Side-chain substitutions in an antibody Fv against an HNH endonuclease

The target is an HNH endonuclease from Sphingomonadales, possibly a single domain of it: MGAPVKHLRMKPKYSPVMNAAEKRHKAWIKSLACIGCGVVGRSDAHHTLLSVPGKRWRRDHEYLIPVCPDCHQGKNGIHGIGNELTWCERNNVDIRAASNLRAESIELGILTCLTA

The starting Fv, with its heavy chain (HC) and light chain (LC) each numbered sequentially: VH: QVQLLESGGKLVKPGGSLRLSCAASGFTISDYSMIWIRQAPGKGLEWISYITRFQGIKIYADSLMGRFTISRDNAKNSLYLQMNSLRTEDTAVYYCARVESEPYNRRRRVYYFDHWGQGTLVTVSS VL: DIVMTQSPLSLPVTPGEPASISCRSSQSVDPDDPLNNLEWYLQKPGQSPQLLIYLISNRASGVPDRFSGSGSGTDFTLKISRVEAEDAGVYYCMQRFLESYTFGGGTKVEIK

A model of the two together, with the target as the first chain:
Amino acid sequence: MGAPVKHLRMKPKYSPVMNAAEKRHKAWIKSLACIGCGVVGRSDAHHTLLSVPGKRWRRDHEYLIPVCPDCHQGKNGIHGIGNELTWCERNNVDIRAASNLRAESIELGILTCLTA
Amino acid sequence: QVQLLESGGKLVKPGGSLRLSCAASGFTISDYSMIWIRQAPGKGLEWISYITRFQGIKIYADSLMGRFTISRDNAKNSLYLQMNSLRTEDTAVYYCARVESEPYNRRRRVYYFDHWGQGTLVTVSS
Amino acid sequence: DIVMTQSPLSLPVTPGEPASISCRSSQSVDPDDPLNNLEWYLQKPGQSPQLLIYLISNRASGVPDRFSGSGSGTDFTLKISRVEAEDAGVYYCMQRFLESYTFGGGTKVEIK
């Protein structure tokens, strides 16, 4: 007698509520050119799990990359390919991009005002 | 020994273009954010542009209105400033500087300009 | 836009005497916020600028302890306890606010 089949537990599909610094960071990310193709003015903020440390990956809003709709949802985009690491390799995107952009957002003074 | 050496400053006519170079030695330029700052003759310092070390995010002073472009060539260990539509008020000594940092607390770092080049003079005159 | 006002514009000083330079900002500085940082730079005659003080009061590496920075809110002071000949030059305060960097107009320290 085997155990009943269970569905794999899905991770939450939504991010926690953003604080003011995270909202500034997201807006800033959306102002950048698409990291995949370089197109300006069309970026959305993609929450990545690549190079996200420990418990911090659960806050999503600090680990974002700018991607246009085609690079995000298109046939050759992150979701079209279905593998973010493969997409990074094909488009010469550093897998540390979100971590590096977070560090530079802090450097530029965008993310570091966490108490405001 | 950390050194920065600017070059390419010369006399140009209004409306002209010029590219400045900043050669880094004693460190790898891609390990640091970099900044351009200028000083008009007899005047104080004015920030021009900033480029971040990892992603090369480029920030400019609003007063430039898109006339200048900062860039970096890691293979040549050099920083550049492309200046277009030059005006007489762009006459200045142009400095590049290295942005250094240290921890402020576990979430934040403090950034400052620890090494500057010697400067290169740009003169915009008819 | 931030306005940084320095005084005096020129400061003749006898060697061995103290010097005091004032910097006033139109934008309040928070010493616990690196987004809103105040720094001091020295440009010696014929040289490029060099960092003296960051975050209002922290001396940069290699800067002698005769230099001290202080202040809060909008008013800041750089003091030199005993001026030496090599301290001659133009002193600039600089405020970082978000992505913007604004320098004061400078104070020329001259050795009499």
């Amino acid at each position: 007698m085997g155990a009943p089949v269970k569905h794999l537990r899905m991770k939450p599909k939504y991010s926690p509520v953003m604080n003011a610094a995270e909202k500034r960071h997201k807006a800033w990310i959306k102002s950048l050119a698409c990291i995949g193709c370089g197109v300006v003015g069309r970026s959305d903020a993609h929450h990545t799990l690549l190079s996200v440390p420990g418990k911090r990956w659960r806050r999503d809003h600090e680990y974002l990359i700018p991607v246009c709709p085609d690079c995000h949802q298109g046939k050759n985009g992150i979701h079209g390919i279905g593998n973010e690491l493969t997409w990074c390799e094909r488009n010469n995107v550093d897998i540390r991009a979100a971590s590096n952009l977070r560090a530079e957002s802090i450097e530029l003074g965008i993310l570091t005002c966490l108490t405001a | 020994q950390v050194q920065l050496l600017e070059s390419g400053g010369k006399l140009v006519k209004p409306g002209g273009s010029l590219r400045l170079s900043c050669a880094a030695s004693g460190f790898t330029i891609s390990d640091y954010s970099m900044i351009w700052i200028r000083q008009a003759p007899g005047k104080g310092l004015e920030w021009i542009s900033y480029i971040t070390r990892f992603q090369g995010i480029k920030i400019y002073a609003d007063s430039l209105m898109g006339r200048f472009t900062i860039s970096r060539d890691n293979a040549k260990n050099s920083l550049y400033l492309q200046m277009n539509s030059l005006r007489t008020e762009d006459t200045a000594v142009y400095y590049c500087a290295r942005v250094e940092s240290e921890p402020y607390n576990r979430r934040r770092r403090v950034y400052y300009f620890d090494h500057w080049g010697q400067g290169t003079l740009v003169t915009v005159s008819s | 836009d931030i306005v940084m006002t320095q005084s005096p514009l020129s400061l003749p000083v006898t060697p061995g005497e103290p010097a005091s330079i004032s910097c006033r900002s139109s934008q309040s500085v928070d010493p616990d916020d690196p987004l809103n940082n105040l720094e001091w730079y020295l440009q010696k005659p014929g040289q490029s600028p060099q960092l003296l003080i960051y975050l209002i009061s922290n001396r940069a590496s290699g800067v002698p302890d005769r230099f001290s920075g202080s202040g809060s809110g909008t008013d800041f002071t750089l003091k030199i306890s005993r001026v030496e000949a090599e301290d001659a030059g133009v002193y600039y305060c600089m405020q970082r606010f978000l992505e913007s960097y604004t320098f004061g107009g400078g104070t020329k320290v001259e050795i009499k």

All structures here are computed, and every effect on binding is a prediction drawn from them rather than a measurement.

1. Changing HC phenylalanine 54 to asparagine makes predicted binding much weaker. In CDR-H2, Phe54 lies against the target's helical residues Asn100 and Glu104, and its backbone hydrogen-bonds to Glu104. With asparagine, the Fv has no reliable placement on the target. A small amide probably cannot replace the broad face of the ring. The starting design remains the template, the best design so far, on which each variant is built.

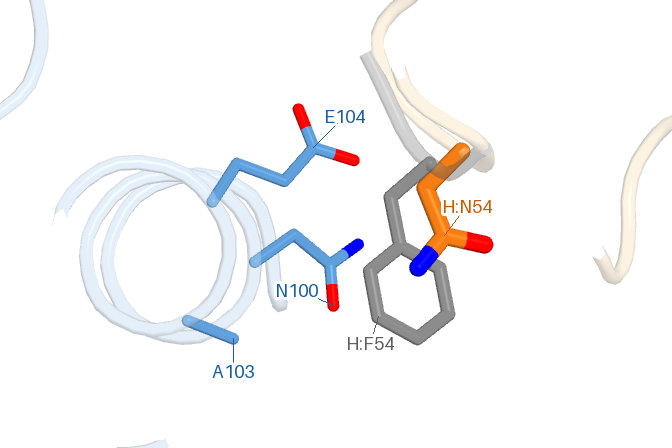
HC phenylalanine 54 to asparagine, laid onto the template's pose near target Asn100 and Glu104, with the old side chain gray, the new one orange and target residues blue. Dashes in these pictures mark polar contacts in a single prediction; the text counts only contacts that most of the models share.

2. With HC tyrosine 50 to phenylalanine, the modelled interaction gets far weaker. Tyr50, in CDR-H2, hydrogen-bonds to target Glu107 and rests against Glu107 and Leu108. Phenylalanine keeps the ring, yet the variant's position on the target becomes uncertain. Since only the hydroxyl is removed, its bond to the glutamate appears essential. Tyr50 stays.

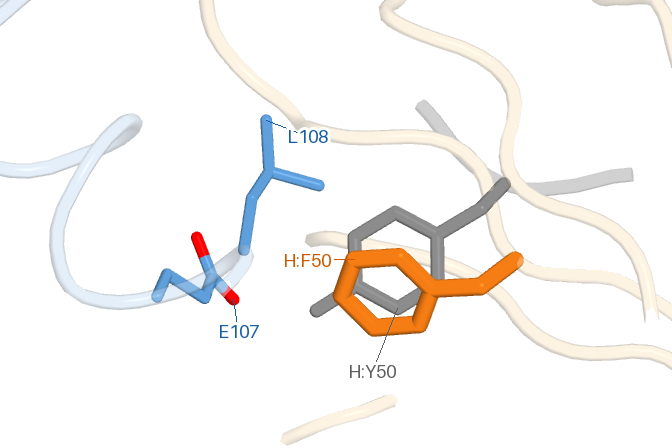
HC tyrosine 50 to phenylalanine, with target Glu107 and Leu108.

3. Predicted binding is stronger after HC arginine 108 to tryptophan. In CDR-H3, the arginine only grazes Thr112 and Thr115 in the target's C-terminal loop, whereas the tryptophan settles against Ile106 and Thr112. CDR-L1 also gains contacts: LC Asp30 with target Leu114, LC Asp33 with Cys113, and LC Leu35 with Ile106. A broad, rigid ring plausibly suits this largely nonpolar patch better than a flexible, charged chain. This variant becomes the template.

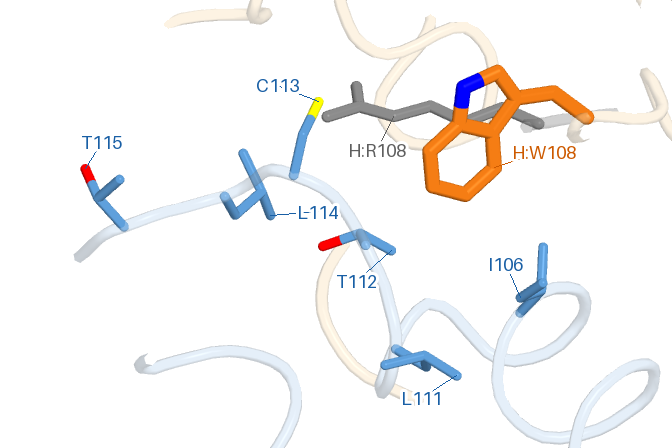
HC arginine 108 to tryptophan, with target Ile106 and the stretch from Leu111 to Thr115.

4. HC glutamine 55 to methionine strengthens the modelled interaction. Gln55, in CDR-H2, contacts target Asn100, Leu101 and Glu104, with a backbone hydrogen bond to Glu104. Methionine preserves all of this and also reaches Ala97. Elsewhere, target Cys113 loses its contact with LC Asp33 and gains one with HC Trp108. The likely benefit is that a nonpolar chain of similar length matches the alanine and leucine better than an amide does. Met55 joins the template.

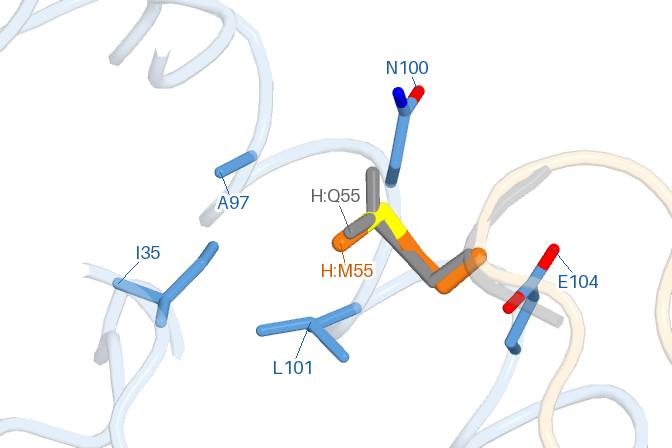
HC glutamine 55 to methionine, with target Ala97, Asn100, Leu101 and Glu104.

5. For HC threonine 52 to tryptophan, predicted binding is far weaker. Thr52, in CDR-H2, hydrogen-bonds to target Glu104 and fits against Glu104 and Leu108. No dependable model of the complex emerges with tryptophan. The substitution removes a hydroxyl and adds considerable bulk close to the helix, and either could be responsible. The template keeps Thr52.

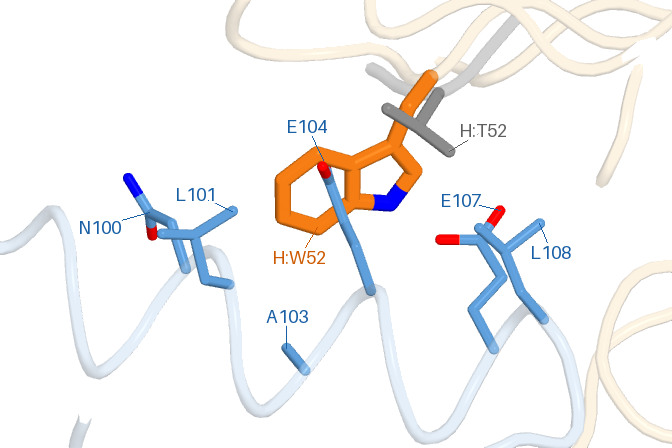
HC threonine 52 to tryptophan, laid onto the template's pose near target Glu104, Glu107 and Leu108.

6. The modelled interaction gets much weaker when HC tyrosine 111 goes to asparagine. Tyr111, in CDR-H3, leans on target Glu107. Asparagine still touches that residue and adds a hydrogen bond to its backbone, but the Fv shifts on the target. HC Arg53 gains a salt bridge to Glu107, HC Phe54 meets Ala103, and HC Arg107 forms a backbone hydrogen bond with Cys113. Meanwhile, HC Tyr50 stops packing against Glu107, and HC Arg107 leaves both its salt bridge with Glu62 and its like-charged neighbor Arg102. The ring may help hold the original arrangement, and the new polar contacts do not make up for its loss. Tyr111 is retained.

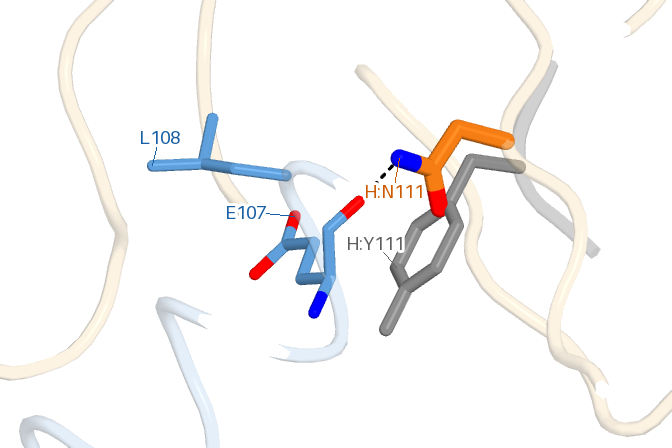
HC tyrosine 111 to asparagine, with the template laid onto the new pose beside target Glu107 and Leu108.

7. HC serine 33 to leucine leaves predicted binding much weaker. Ser33, in CDR-H1, hydrogen-bonds to target Glu107, and the leucine variant cannot be placed with any certainty. Leucine offers the carboxylate no side-chain hydrogen bond and may also crowd it. Together with the result at HC Tyr50, this suggests that Glu107 needs its hydroxyl partners. Ser33 stays in the template.

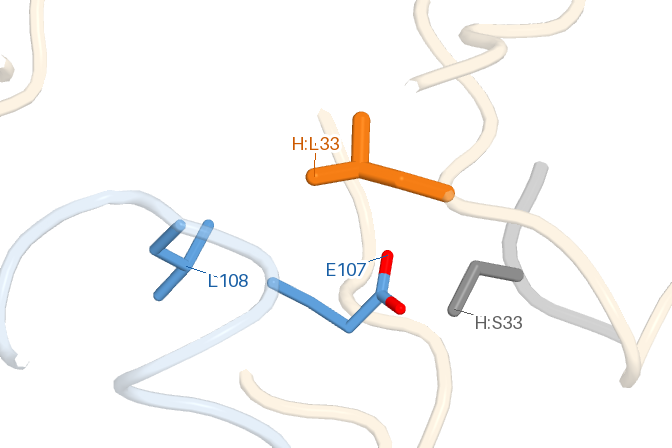
HC serine 33 to leucine, with target Glu107 and Leu108.

8. With LC leucine 98 to proline, predicted binding is stronger. Leu98, in CDR-L3, shares a backbone hydrogen bond with Gly109, just past the end of the target helix. Proline gives up that bond and packs against the glycine instead. HC Ile57 gains contact with target Leu108, while HC Trp108 loses Cys113 and LC Glu99 loses a hydrogen bond to Trp28. These exchanges do not clearly explain the gain, although proline may stiffen CDR-L3 in a favorable shape. Pro98 is carried forward.

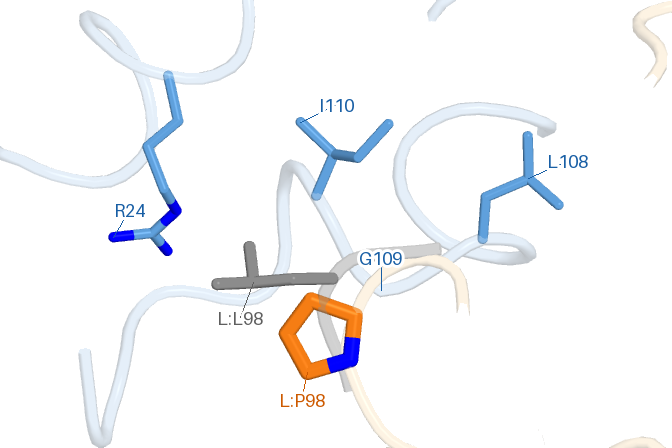
LC leucine 98 to proline, with target Leu108, Gly109 and Ile110.

9. LC tyrosine 101 to leucine leaves the modelled interaction about the same. Tyr101, in CDR-L3, only brushes target Glu107 and Leu108, and leucine makes no consistent contact with the target. Although it is near Glu107, this tyrosine appears to contribute little, in contrast to HC Tyr50. The template is unchanged.

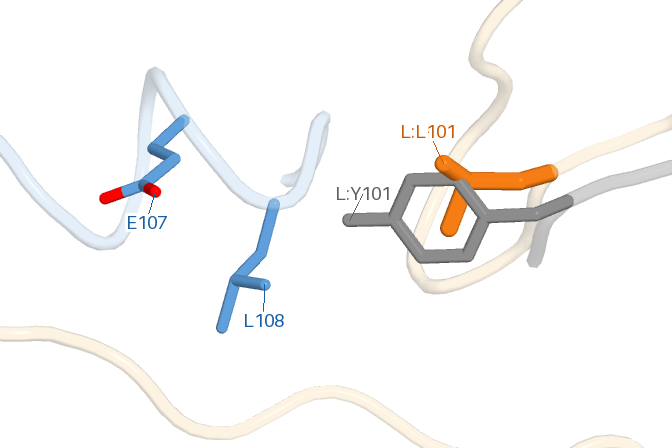
LC tyrosine 101 to leucine, with target Glu107 and Leu108.

10. Predicted binding holds steady with LC glutamate 99 to methionine. Both residues, at this CDR-L3 position, form a backbone hydrogen bond with target Leu108 and lie against Ile110. The bond needs no particular side chain, and either long chain can apparently supply the packing, so the charge seems to matter little. Glu99 is kept.

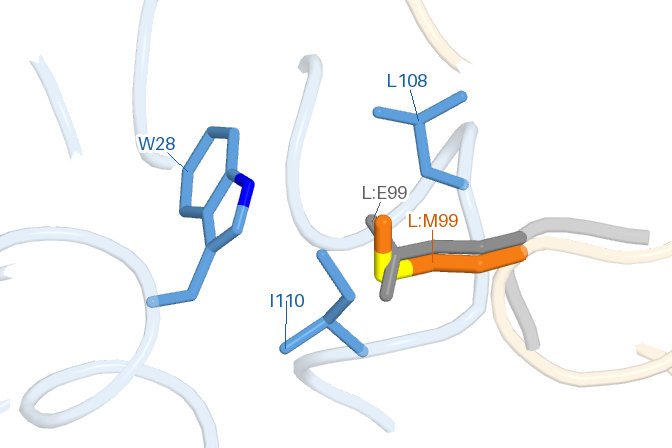
LC glutamate 99 to methionine, with target Trp28, Leu108 and Ile110.

11. After LC tyrosine 101 to phenylalanine, the modelled interaction is essentially unchanged. The tyrosine's faint contact with target Glu107 and Leu108 gives way to no lasting contact. This agrees with the leucine variant: neither the hydroxyl nor the ring seems necessary here. The same substitution was very costly at HC position 50, where the hydroxyl has a partner on the target. The template retains Tyr101.

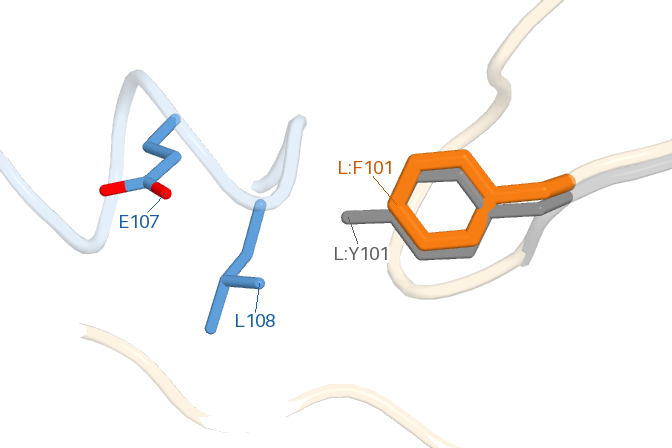
LC tyrosine 101 to phenylalanine, with target Glu107 and Leu108.

12. LC aspartate 33 to asparagine makes no appreciable difference to predicted binding. Asp33, in CDR-L1, skims target Thr112, Cys113 and Leu114. Asparagine hydrogen-bonds to the backbone of Cys113, and HC Arg53 gains a backbone hydrogen bond to Glu104. A bond at the rim of an interface may merely replace one with water, which could explain the lack of benefit. The substitution is not adopted.

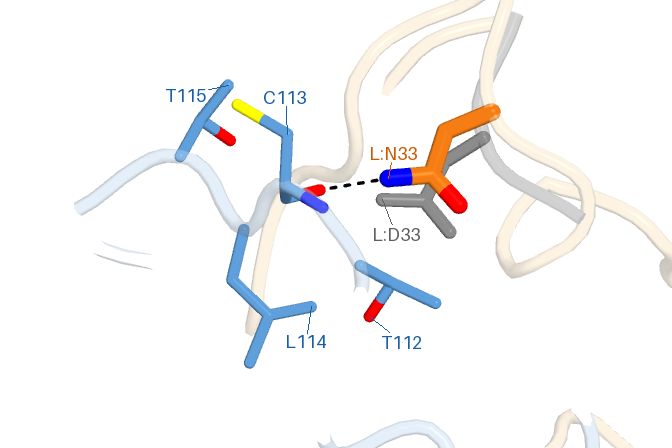
LC aspartate 33 to asparagine, with target Thr112, Cys113 and Leu114.

13. With LC aspartate 30 to glycine, predicted binding is about as strong as before. In the current template this CDR-L1 residue hardly reaches target Thr115, and the same is true of glycine. The backbone hydrogen bond from HC Arg53 to Glu104 appears again, with no evident benefit. That the whole side chain can go suggests it contributes little. Asp30 remains.

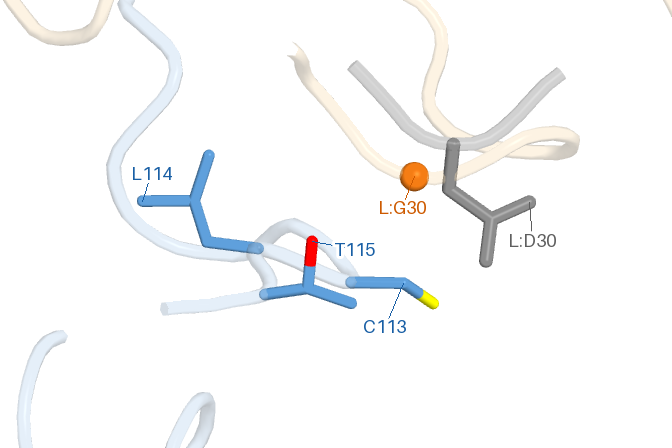
LC aspartate 30 to glycine, with target Cys113, Leu114 and Thr115.

14. The modelled interaction stays level for LC aspartate 32 to proline. Neither residue keeps in contact with the target from this CDR-L1 position, though LC Val29 now meets target Leu114. Any stiffening of this peripheral loop seems to matter little, and the template keeps Asp32.

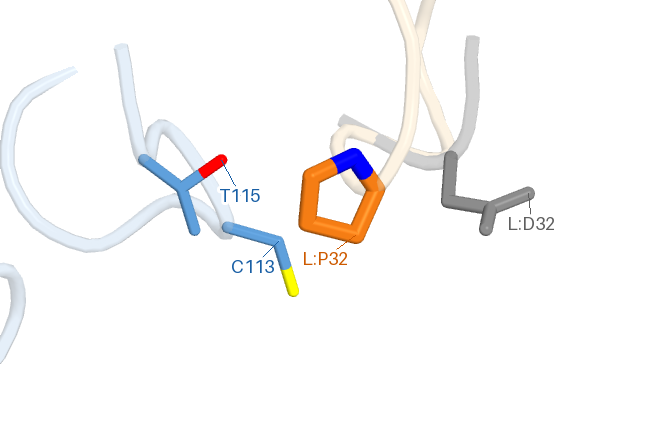
LC aspartate 32 to proline, with the template laid onto the new pose near target Cys113 and Thr115.

The best design overall is variant 8, which combines HC arginine 108 to tryptophan, HC glutamine 55 to methionine and LC leucine 98 to proline. Its predicted binding is much stronger than that of the starting Fv, and its interface is modelled with confidence.

Its sequence is: VH: QVQLLESGGKLVKPGGSLRLSCAASGFTISDYSMIWIRQAPGKGLEWISYITRFMGIKIYADSLMGRFTISRDNAKNSLYLQMNSLRTEDTAVYYCARVESEPYNRRWRVYYFDHWGQGTLVTVSS VL: DIVMTQSPLSLPVTPGEPASISCRSSQSVDPDDPLNNLEWYLQKPGQSPQLLIYLISNRASGVPDRFSGSGSGTDFTLKISRVEAEDAGVYYCMQRFPESYTFGGGTKVEIK

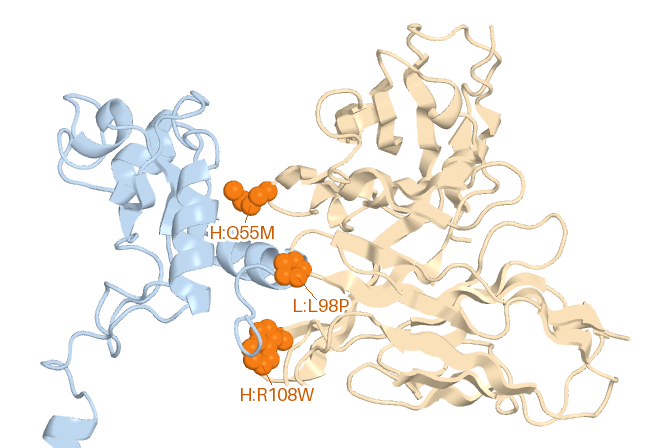
The whole final complex, with the target pale blue, the Fv pale orange and the side chains that differ from the start as orange spheres.

The predictions favor a binder that grips the target helix from Ala97 to Leu108 and the loop that follows it. The helix's glutamates call for hydroxyl partners: HC Ser33 and Tyr50 for Glu107, and the compact HC Thr52 for Glu104. Aromatic rings are favored at HC 54, over Asn100 and Glu104, and at HC 111, against Glu107.

Around this polar core, the predictions favor nonpolar packing: methionine at HC 55 for target Ala97 and Leu101, tryptophan at HC 108 for Ile106 and the nearby loop, and proline at LC 98 against Gly109. HC Ile57 and Ile59 cover target Leu108, HC Arg107 pairs with Glu62, and LC Arg96 hydrogen-bonds to the backbone of Glu107, though none of these is tested by substitution. LC positions 30, 32, 33, 99 and 101 tolerate the substitutions tried, without predicted gain. The changes to avoid are removing the hydroxyls that meet the glutamates, putting bulky side chains at HC 33 or 52, and trading the rings at HC 54 or 111 for small amides.